Client: The target is a DUF551 domain-containing protein from Klebsiella, possibly one domain of a longer chain. The binder is a 76-residue minibinder.
Target sequence: MPGKWIPVSEQMPVEFEAVIAFDGDQVYGEAMYSSGDGFTIDGYDPCDRVQLQSVTHWMPLPAAPEEVKGE
Starting binder sequence: SEAEYARQAAAYWRLGRRLVRKAFLRRLGRPGSDAEIARVVFELMDRVRRRLPEGEFSNDVFYDVFRDIYHERFGQ

The two are predicted to dock like this:
Amino acid sequence: MPGKWIPVSEQMPVEFEAVIAFDGDQVYGEAMYSSGDGFTIDGYDPCDRVQLQSVTHWMPLPAAPEEVKGE
Amino acid sequence: SEAEYARQAAAYWRLGRRLVRKAFLRRLGRPGSDAEIARVVFELMDRVRRRLPEGEFSNDVFYDVFRDIYHERFGQ
């Protein structure tokens, strides 16, 4: 099973962590969190940010594959 | 405090790397090398630091400076 969805009521991501976010309707594969802006995605250009209004759950992006252990 | 400053600086460095990587992809159609990205992020962090009181951070200022660099280096 892929990662576990975390409700925003239980825990928020660390500052500027890139995350997968769910707003009750859509899944956003590369959102970001900041305490100052909430959850955002890129606008037309990466220098623009668009706030997501109703994020209810998030999960961390998966880590890179563990090559040393074969996990 | 020094620990808090370090945590915030590390967070903004992480943000900067992500934004600059996207700029390479969006405008140059290729990933930037680690060295290319770091060089631009260093300049970004330096300019932001100069625009804010010592020890302060601001998302708005960070993005404003990034927008300037985006136009200057990536042809926006």
């Amino acid at each position: 099973m892929p990662g576990k969805w975390i409700p925003v009521s239980e825990q928020m991501p660390v500052e500027f962590e890139a995350v997968i976010a769910f707003d009750g309707d859509q899944v956003y594969g590369e959102a970001m969190y900041s305490s100052g802006d909430g959850f955002t995605i890129d606008g037309y250009d990466p220098c623009d940010r668009v706030q997501l209004q109703s994020v209810t759950h998030w999960m961390p992006l998966p880590a890179a594959p563990e090559e040393v252990k074969g996990e | 405090s020094e620990a808090e400053y370090a945590r915030q600086a590390a967070a903004y460095w992480r943000l900067g790397r992500r934004l600059v990587r996207k700029a390479f992809l969006r405008r140059l159609g290729r990933p930037g090398s680690d060295a290319e990205i770091a060089r631009v992020v260093f300049e970004l962090m330096d300019r932001v630091r100069r625009r804010l009181p010592e020890g302060e951070f601001s998302n708005d200022v960070f993005y404003d400076v990034f927008r300037d660099i985006y136009h200057e280096r990536f042809g926006q």
How does this design sit?

Consultant: Helices 1 and 3 of the binder lie against strands and loops of the target. From helix 1, Tyr12 and Leu15 rest on target Phe16, while Lys22 and Arg26 pair with target acids Glu30, Asp42 and Asp45. From helix 3, Tyr63, Phe66, Arg67 and Tyr70 gather around target Pro46 and Cys47. The complexes are modelled, and every verdict on binding is a prediction drawn from how the modelled interface scores; nothing here is measured.

Client: The first candidate carries p.Arg14Asp, on helix 1. What does Arg14 do?

Consultant: Its side chain hydrogen-bonds to the backbone of target Glu15. The candidate is less likely to bind, by the model, so the template stays. Asp14 makes no lasting contact with the target. A likely reason is charge: an acid now sits where the nearby target residue is also an acid.

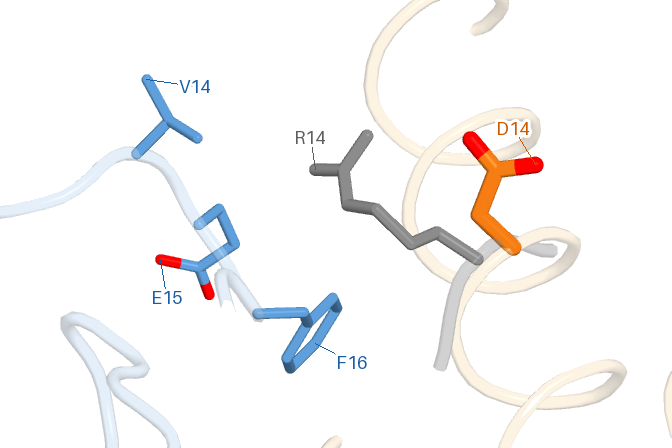
Binder p.Arg14Asp near target Val14, Glu15 and Phe16, with the old side chain gray, the new one orange and the target residues blue. The close-ups each come from a single predicted structure, whose polar contacts are dashed; the text goes by what most predictions agree on, which may be fewer bonds.

Client: Back on the template, take p.Tyr12Gln. What does the tyrosine contribute?

Consultant: Tyr12 lays its ring against target Phe16. With glutamine there, the candidate is far less likely to bind, by the model. The prediction no longer settles on a placement, so no new contacts can be read. Presumably a polar, non-aromatic side chain is a poor partner for the phenylalanine.

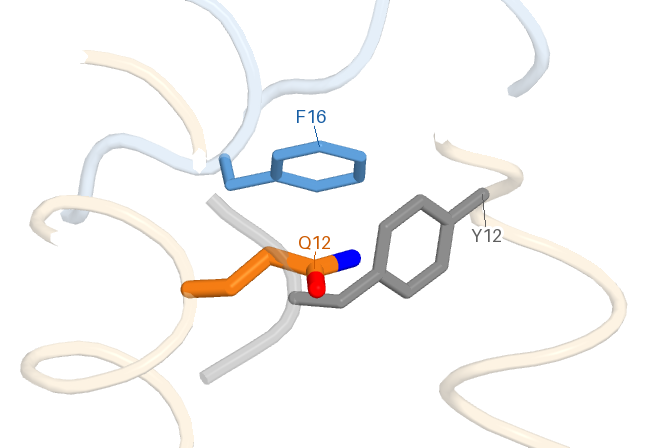
Binder p.Tyr12Gln beside target Phe16.

Client: Next is p.Lys22Glu, further along helix 1.

Consultant: Lys22 forms salt bridges with target Glu30 and Asp42 and also rests on Pro46. The model makes this candidate far less likely to bind, and again gives no placement it trusts. The inference is simple: glutamate reverses the charge in front of two target acids, turning attraction into repulsion.

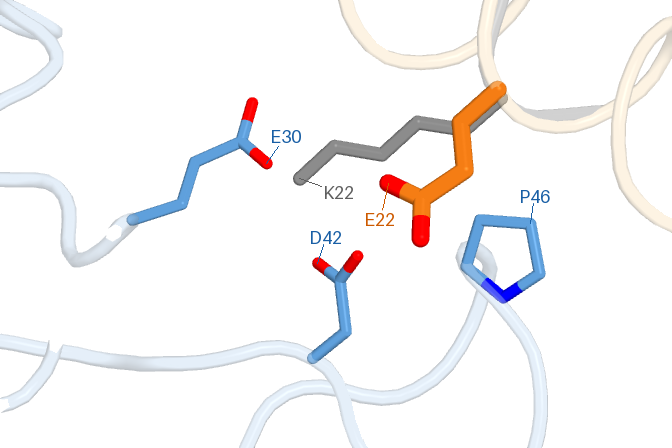
Binder p.Lys22Glu, laid onto the earlier design's pose, with target Glu30, Asp42 and Pro46.

Client: On helix 3, p.Tyr63Phe removes only a hydroxyl. What does Tyr63 touch?

Consultant: It lies against target Cys47 and Arg49. Small as the mutation is, the candidate is far less likely to bind, by the model. Phe63 keeps Arg49 but swaps Cys47 for Met32, and elsewhere Arg26 loses its salt bridge with target Asp45. The hydroxyl seems to matter, though the contacts don't show how.

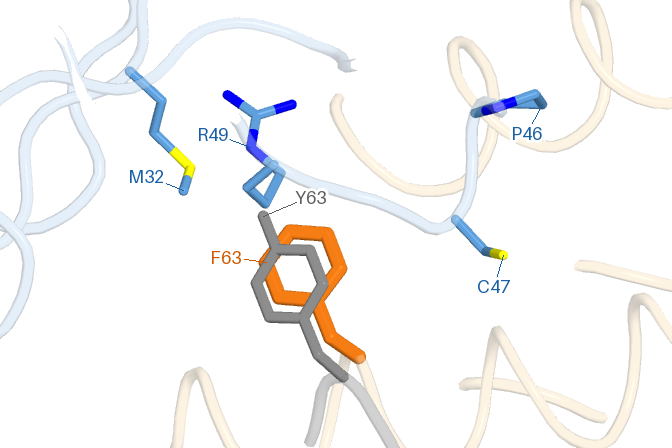
Binder p.Tyr63Phe with target Met32, Pro46, Cys47 and Arg49.

Client: And p.Phe66Val, one turn further on?

Consultant: Phe66 covers target Pro46 and Cys47. Its replacement leaves the candidate far less likely to bind, by the model. Val66 reaches only Cys47, and neighbouring Tyr70 lets go of target Asp45. Valine is probably too small to cover the surface the aromatic ring fills.

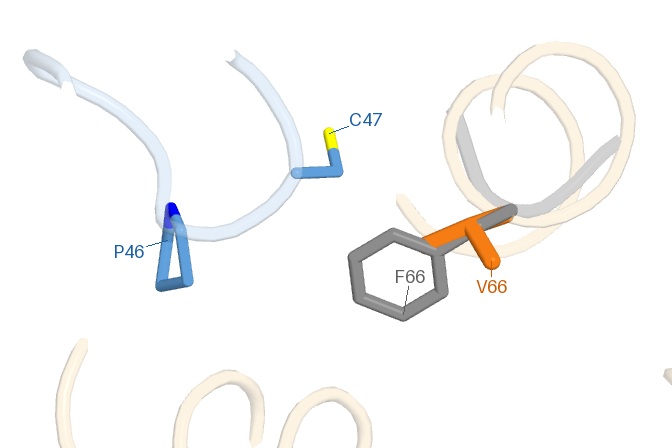
Binder p.Phe66Val with target Pro46 and Cys47.

Client: Now p.Gln8Arg, near the start of helix 1. Is Gln8 at the interface?

Consultant: Not in any steady way; it has no lasting contact with the target. This candidate is more likely to bind, by the model, and becomes the new template. Yet Arg8 has no steady target contact either, so the contacts leave the gain unexplained.

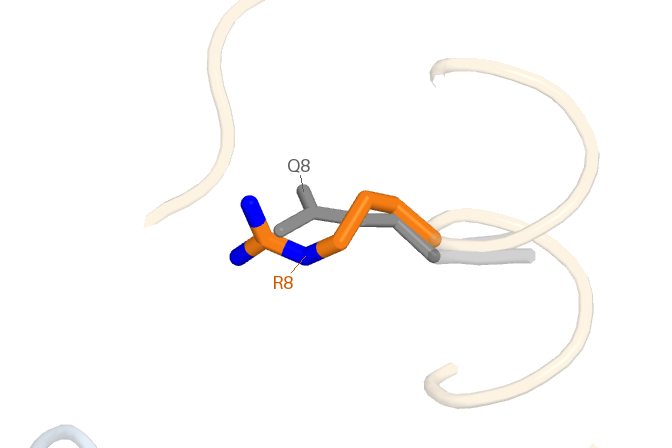
Binder p.Gln8Arg, with no target residue close enough to be drawn.

Client: With Arg8 in the template, consider p.Lys22Ala. This one removes the charge without reversing it.

Consultant: In this template Lys22 pairs with target Asp42 and rests on Asp42 and Pro46. The alanine candidate is far less likely to bind, by the model. Ala22 still touches Pro46, and Arg18 picks up a salt bridge with Glu30, but that doesn't make up the difference. Losing the positive charge beside Asp42 is the likely cost.

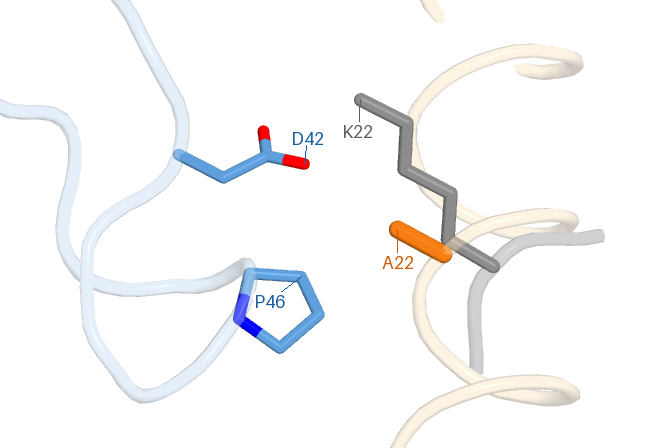
Binder p.Lys22Ala with target Asp42 and Pro46.

Client: What about p.Arg67Ser on helix 3?

Consultant: Arg67 does three jobs: a salt bridge with target Asp48, a hydrogen bond to the backbone of Cys47, and packing against Cys47. As a serine variant the design is less likely to bind, by the model, and the template holds. Ser67 keeps only the Cys47 packing. A short, uncharged side chain can't replace the pairing with Asp48, which probably accounts for at least part of the loss.

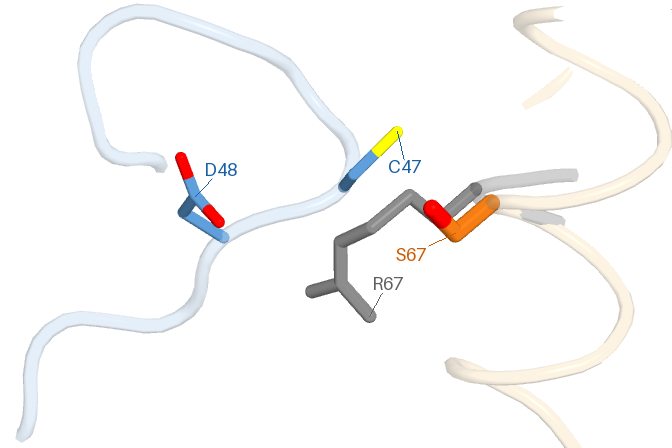
Binder p.Arg67Ser with target Cys47 and Asp48.

Client: Then p.Leu19Phe, which puts a larger side chain on helix 1.

Consultant: Leu19 only grazes target Pro46. The model rates the phenylalanine version far less likely to bind, even though Phe19 gains firm contact with both Pro46 and Cys47. Meanwhile Asp60 loses its salt bridge with target Arg49, and Arg67 its hydrogen bond to Cys47. The added bulk may be disturbing these neighbours.

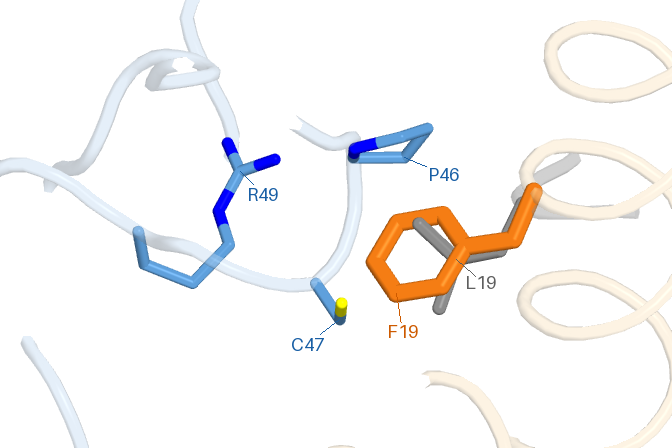
Binder p.Leu19Phe with target Pro46, Cys47 and Arg49.

Client: Near the end of helix 3, p.Tyr70Arg places a positive charge close to Asp45.

Consultant: Tyr70 hydrogen-bonds to that aspartate and packs over Asp45, Pro46 and Cys47. The candidate is less likely to bind, by the model. Arg70 does form a salt bridge with Asp45, but it gives up the packing, and Arg26 loses its own bridge to the same residue. It appears that charge alone doesn't replace an aromatic ring here.

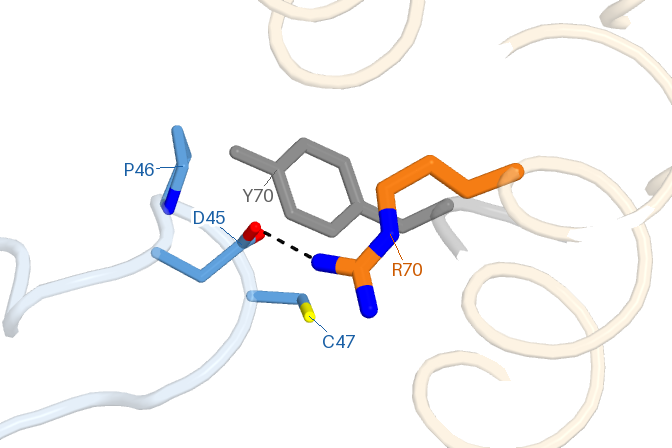
Binder p.Tyr70Arg with target Asp45, Pro46 and Cys47.

Client: The next mutation, p.Leu15Glu, puts an acid in the middle of helix 1. What does Leu15 touch?

Consultant: It packs on target Phe16 and Met32, a greasy pair. The candidate is more likely to bind, by the model, and it replaces the template. Glu15 of the binder stays against Phe16 and Met32 and adds a salt bridge with target Arg49, despite lying near the like-charged Asp42. That new pairing is the plausible source of the gain. Around it, Arg7 now reaches target Val14 and the backbone of target Glu15, and Arg18 pairs with Glu30.

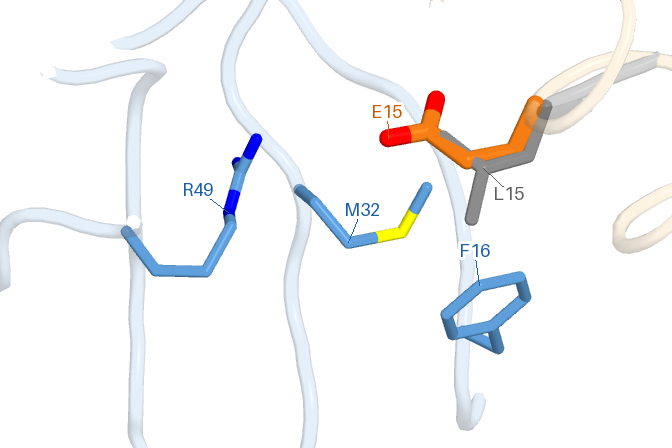
Binder p.Leu15Glu, with the old binder laid onto the new pose, and target Phe16, Met32 and Arg49.

Client: From this template, p.Glu15Ile returns the position to a hydrophobic side chain.

Consultant: What is at stake is the salt bridge with Arg49, along with the packing on Phe16 and Met32. The isoleucine candidate is far less likely to bind, by the model, which finds no dependable placement for it. Isoleucine can't pair with the arginine, and that fits the earlier preference for glutamate over leucine.

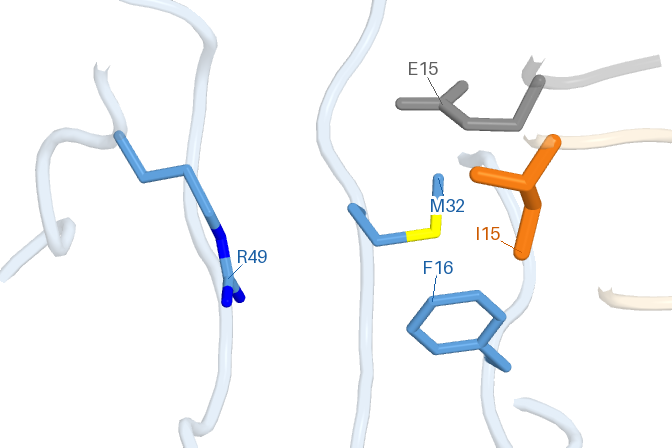
Binder p.Glu15Ile with target Phe16, Met32 and Arg49.

Client: Position 70 again, this time p.Tyr70Ile.

Consultant: The tyrosine still bonds to Asp45 and covers Asp45, Pro46 and Cys47. Isoleucine makes the candidate far less likely to bind, by the model. Ile70 touches Cys47 alone, and Arg67 loses its salt bridge with target Asp48. Having neither a ring nor a polar group is the probable weakness.

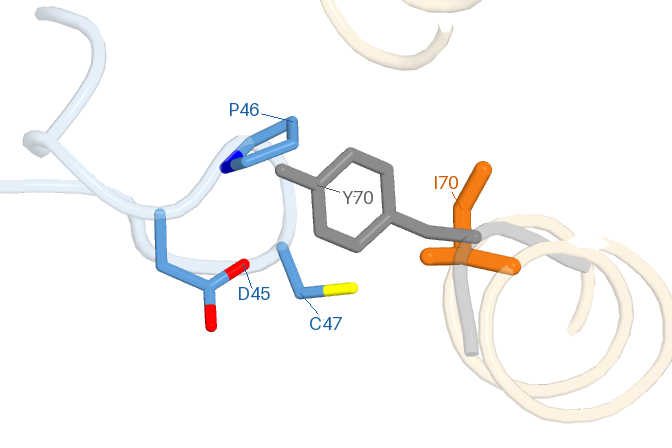
Binder p.Tyr70Ile with target Asp45, Pro46 and Cys47.

Client: Does p.Arg8Lys, which keeps the positive charge, change much?

Consultant: Arg8 makes only glancing contact with target Glu15 and Phe16. Even so, the candidate is far less likely to bind, by the model. Lys8 still brushes Glu15, while Lys22 stops packing on Asp42. Since the charge is unchanged, charge alone can't explain the preference for arginine, and these contacts don't supply another reason.

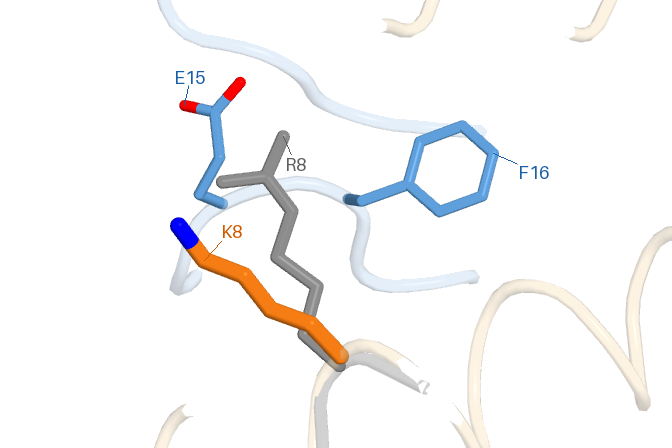
Binder p.Arg8Lys with target Glu15 and Phe16.

Client: On helix 3, p.Asp60Tyr swaps an acid for an aromatic.

Consultant: In this template Asp60 has no favourable partner; it merely sits near target Asp37, which carries the same charge. The candidate is about as likely to bind as the template, by the model, so the template stays. Tyr60 finds no steady contact. The position seems to contribute little either way.

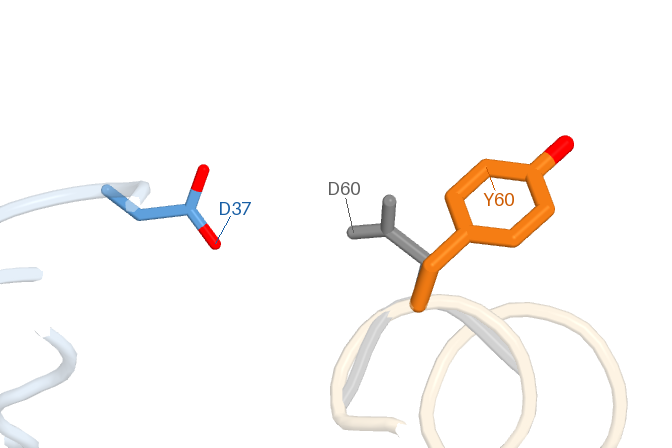
Binder p.Asp60Tyr near target Asp37.

Client: Position 67 returns with p.Arg67Met, a longer side chain than serine but also uncharged.

Consultant: Arg67 still holds Asp48 and the backbone of Cys47. The methionine candidate is far less likely to bind, by the model. Met67 just skims Cys47, and nothing pairs with Asp48 from this position. As with serine, the missing positive charge is a reasonable explanation; extra length doesn't rescue it.

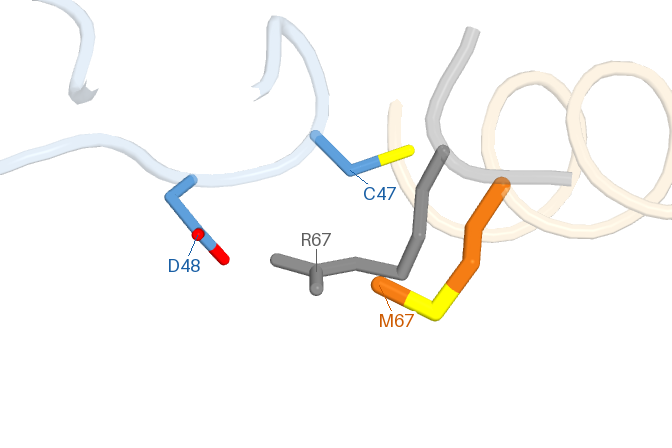
Binder p.Arg67Met with target Cys47 and Asp48.

Client: What does p.Arg18Tyr put at risk?

Consultant: Salt bridges from Arg18 to target Glu30 and Asp42, though the arginine also sits near like-charged Arg49. With tyrosine the candidate is far less likely to bind, by the model. Tyr18 packs on Glu30, Met32 and Asp42 and hydrogen-bonds to Asp42, so contact isn't lacking. What is missing is a positive charge between two acids, probably the greater need.

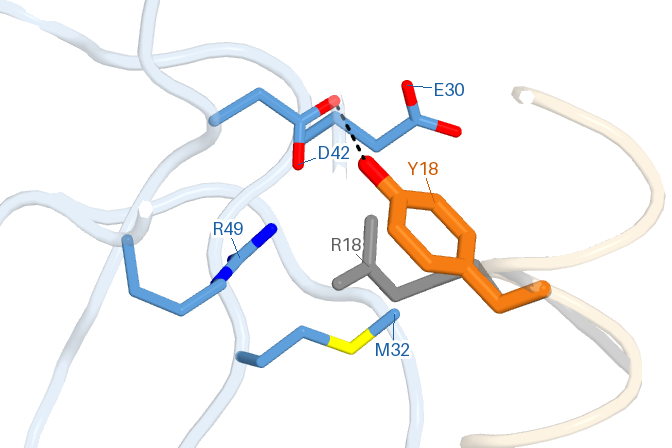
Binder p.Arg18Tyr, with the old binder laid onto the new pose, and target Glu30, Met32, Asp42 and Arg49.

Client: And p.Arg7Met, at the edge of helix 1?

Consultant: Arg7 packs on target Val14 and hydrogen-bonds to the backbone of target Glu15. The candidate is less likely to bind, by the model. Met7 holds nothing steadily, and it can't form that hydrogen bond with its side chain, which is the likely loss.

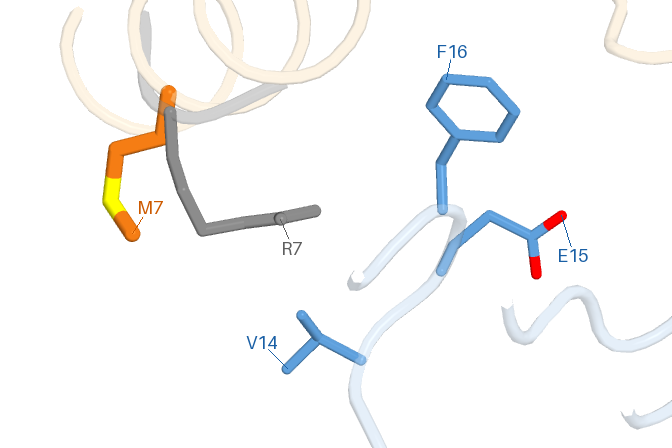
Binder p.Arg7Met with target Val14, Glu15 and Phe16.

Client: The last is p.Ala11Leu, facing Phe16.

Consultant: Ala11 lightly touches target Phe16. The leucine candidate is far less likely to bind, by the model, although Leu11 packs on Phe16 more fully. Arg7 loses both its contacts, with Val14 and with the backbone of Glu15. Perhaps the larger side chain crowds out that arrangement.

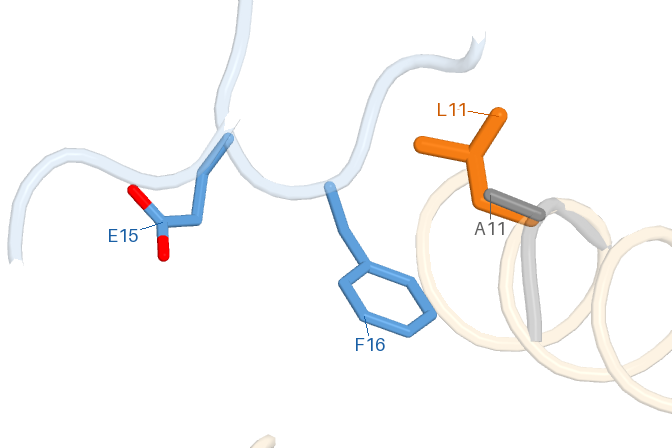
Binder p.Ala11Leu with target Glu15 and Phe16.

Client: So which design stands at the end?

Consultant: The template with p.Gln8Arg and p.Leu15Glu, which is far more likely to bind than the starting design, by the model.
Final binder sequence: SEAEYARRAAAYWREGRRLVRKAFLRRLGRPGSDAEIARVVFELMDRVRRRLPEGEFSNDVFYDVFRDIYHERFGQ

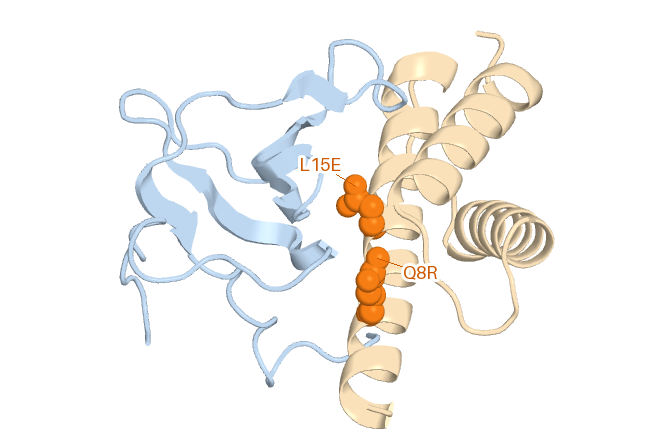
The whole final complex, target pale blue and binder pale orange, with the side chains that differ from the start as orange spheres.

Client: What does this target want from a binder?

Consultant: The predictions favor matching its charges first. Positions 18 and 22 need positive side chains facing Glu30 and Asp42, and position 67 needs arginine for Asp48 and Cys47. Position 15 favors glutamate, which can pair with Arg49 while staying against Phe16 and Met32; leucine and isoleucine both fare worse. Arginines at 7 and 14 suit the stretch around target Glu15, and an acid at 14 is best avoided.

Aromatic rings come next. Tyr12 suits Phe16, while Phe66 and Tyr70 cover the Pro46 and Cys47 patch. Tyr70 seems to need both its ring and its polar group, since neither arginine nor isoleucine replaces it. Tyr63 is preferred over phenylalanine, for reasons the contacts leave open.

Extra bulk is a risk at 11 and 19, where larger side chains gain contact but neighbours lose theirs. Position 60 tolerates change. Arginine at 8 is favored over both glutamine and lysine without a clear cause, so it is a preference to test, not a rule to carry elsewhere. Arg26 and Asn59 also touch the target, but no mutation tries them, so their importance remains open.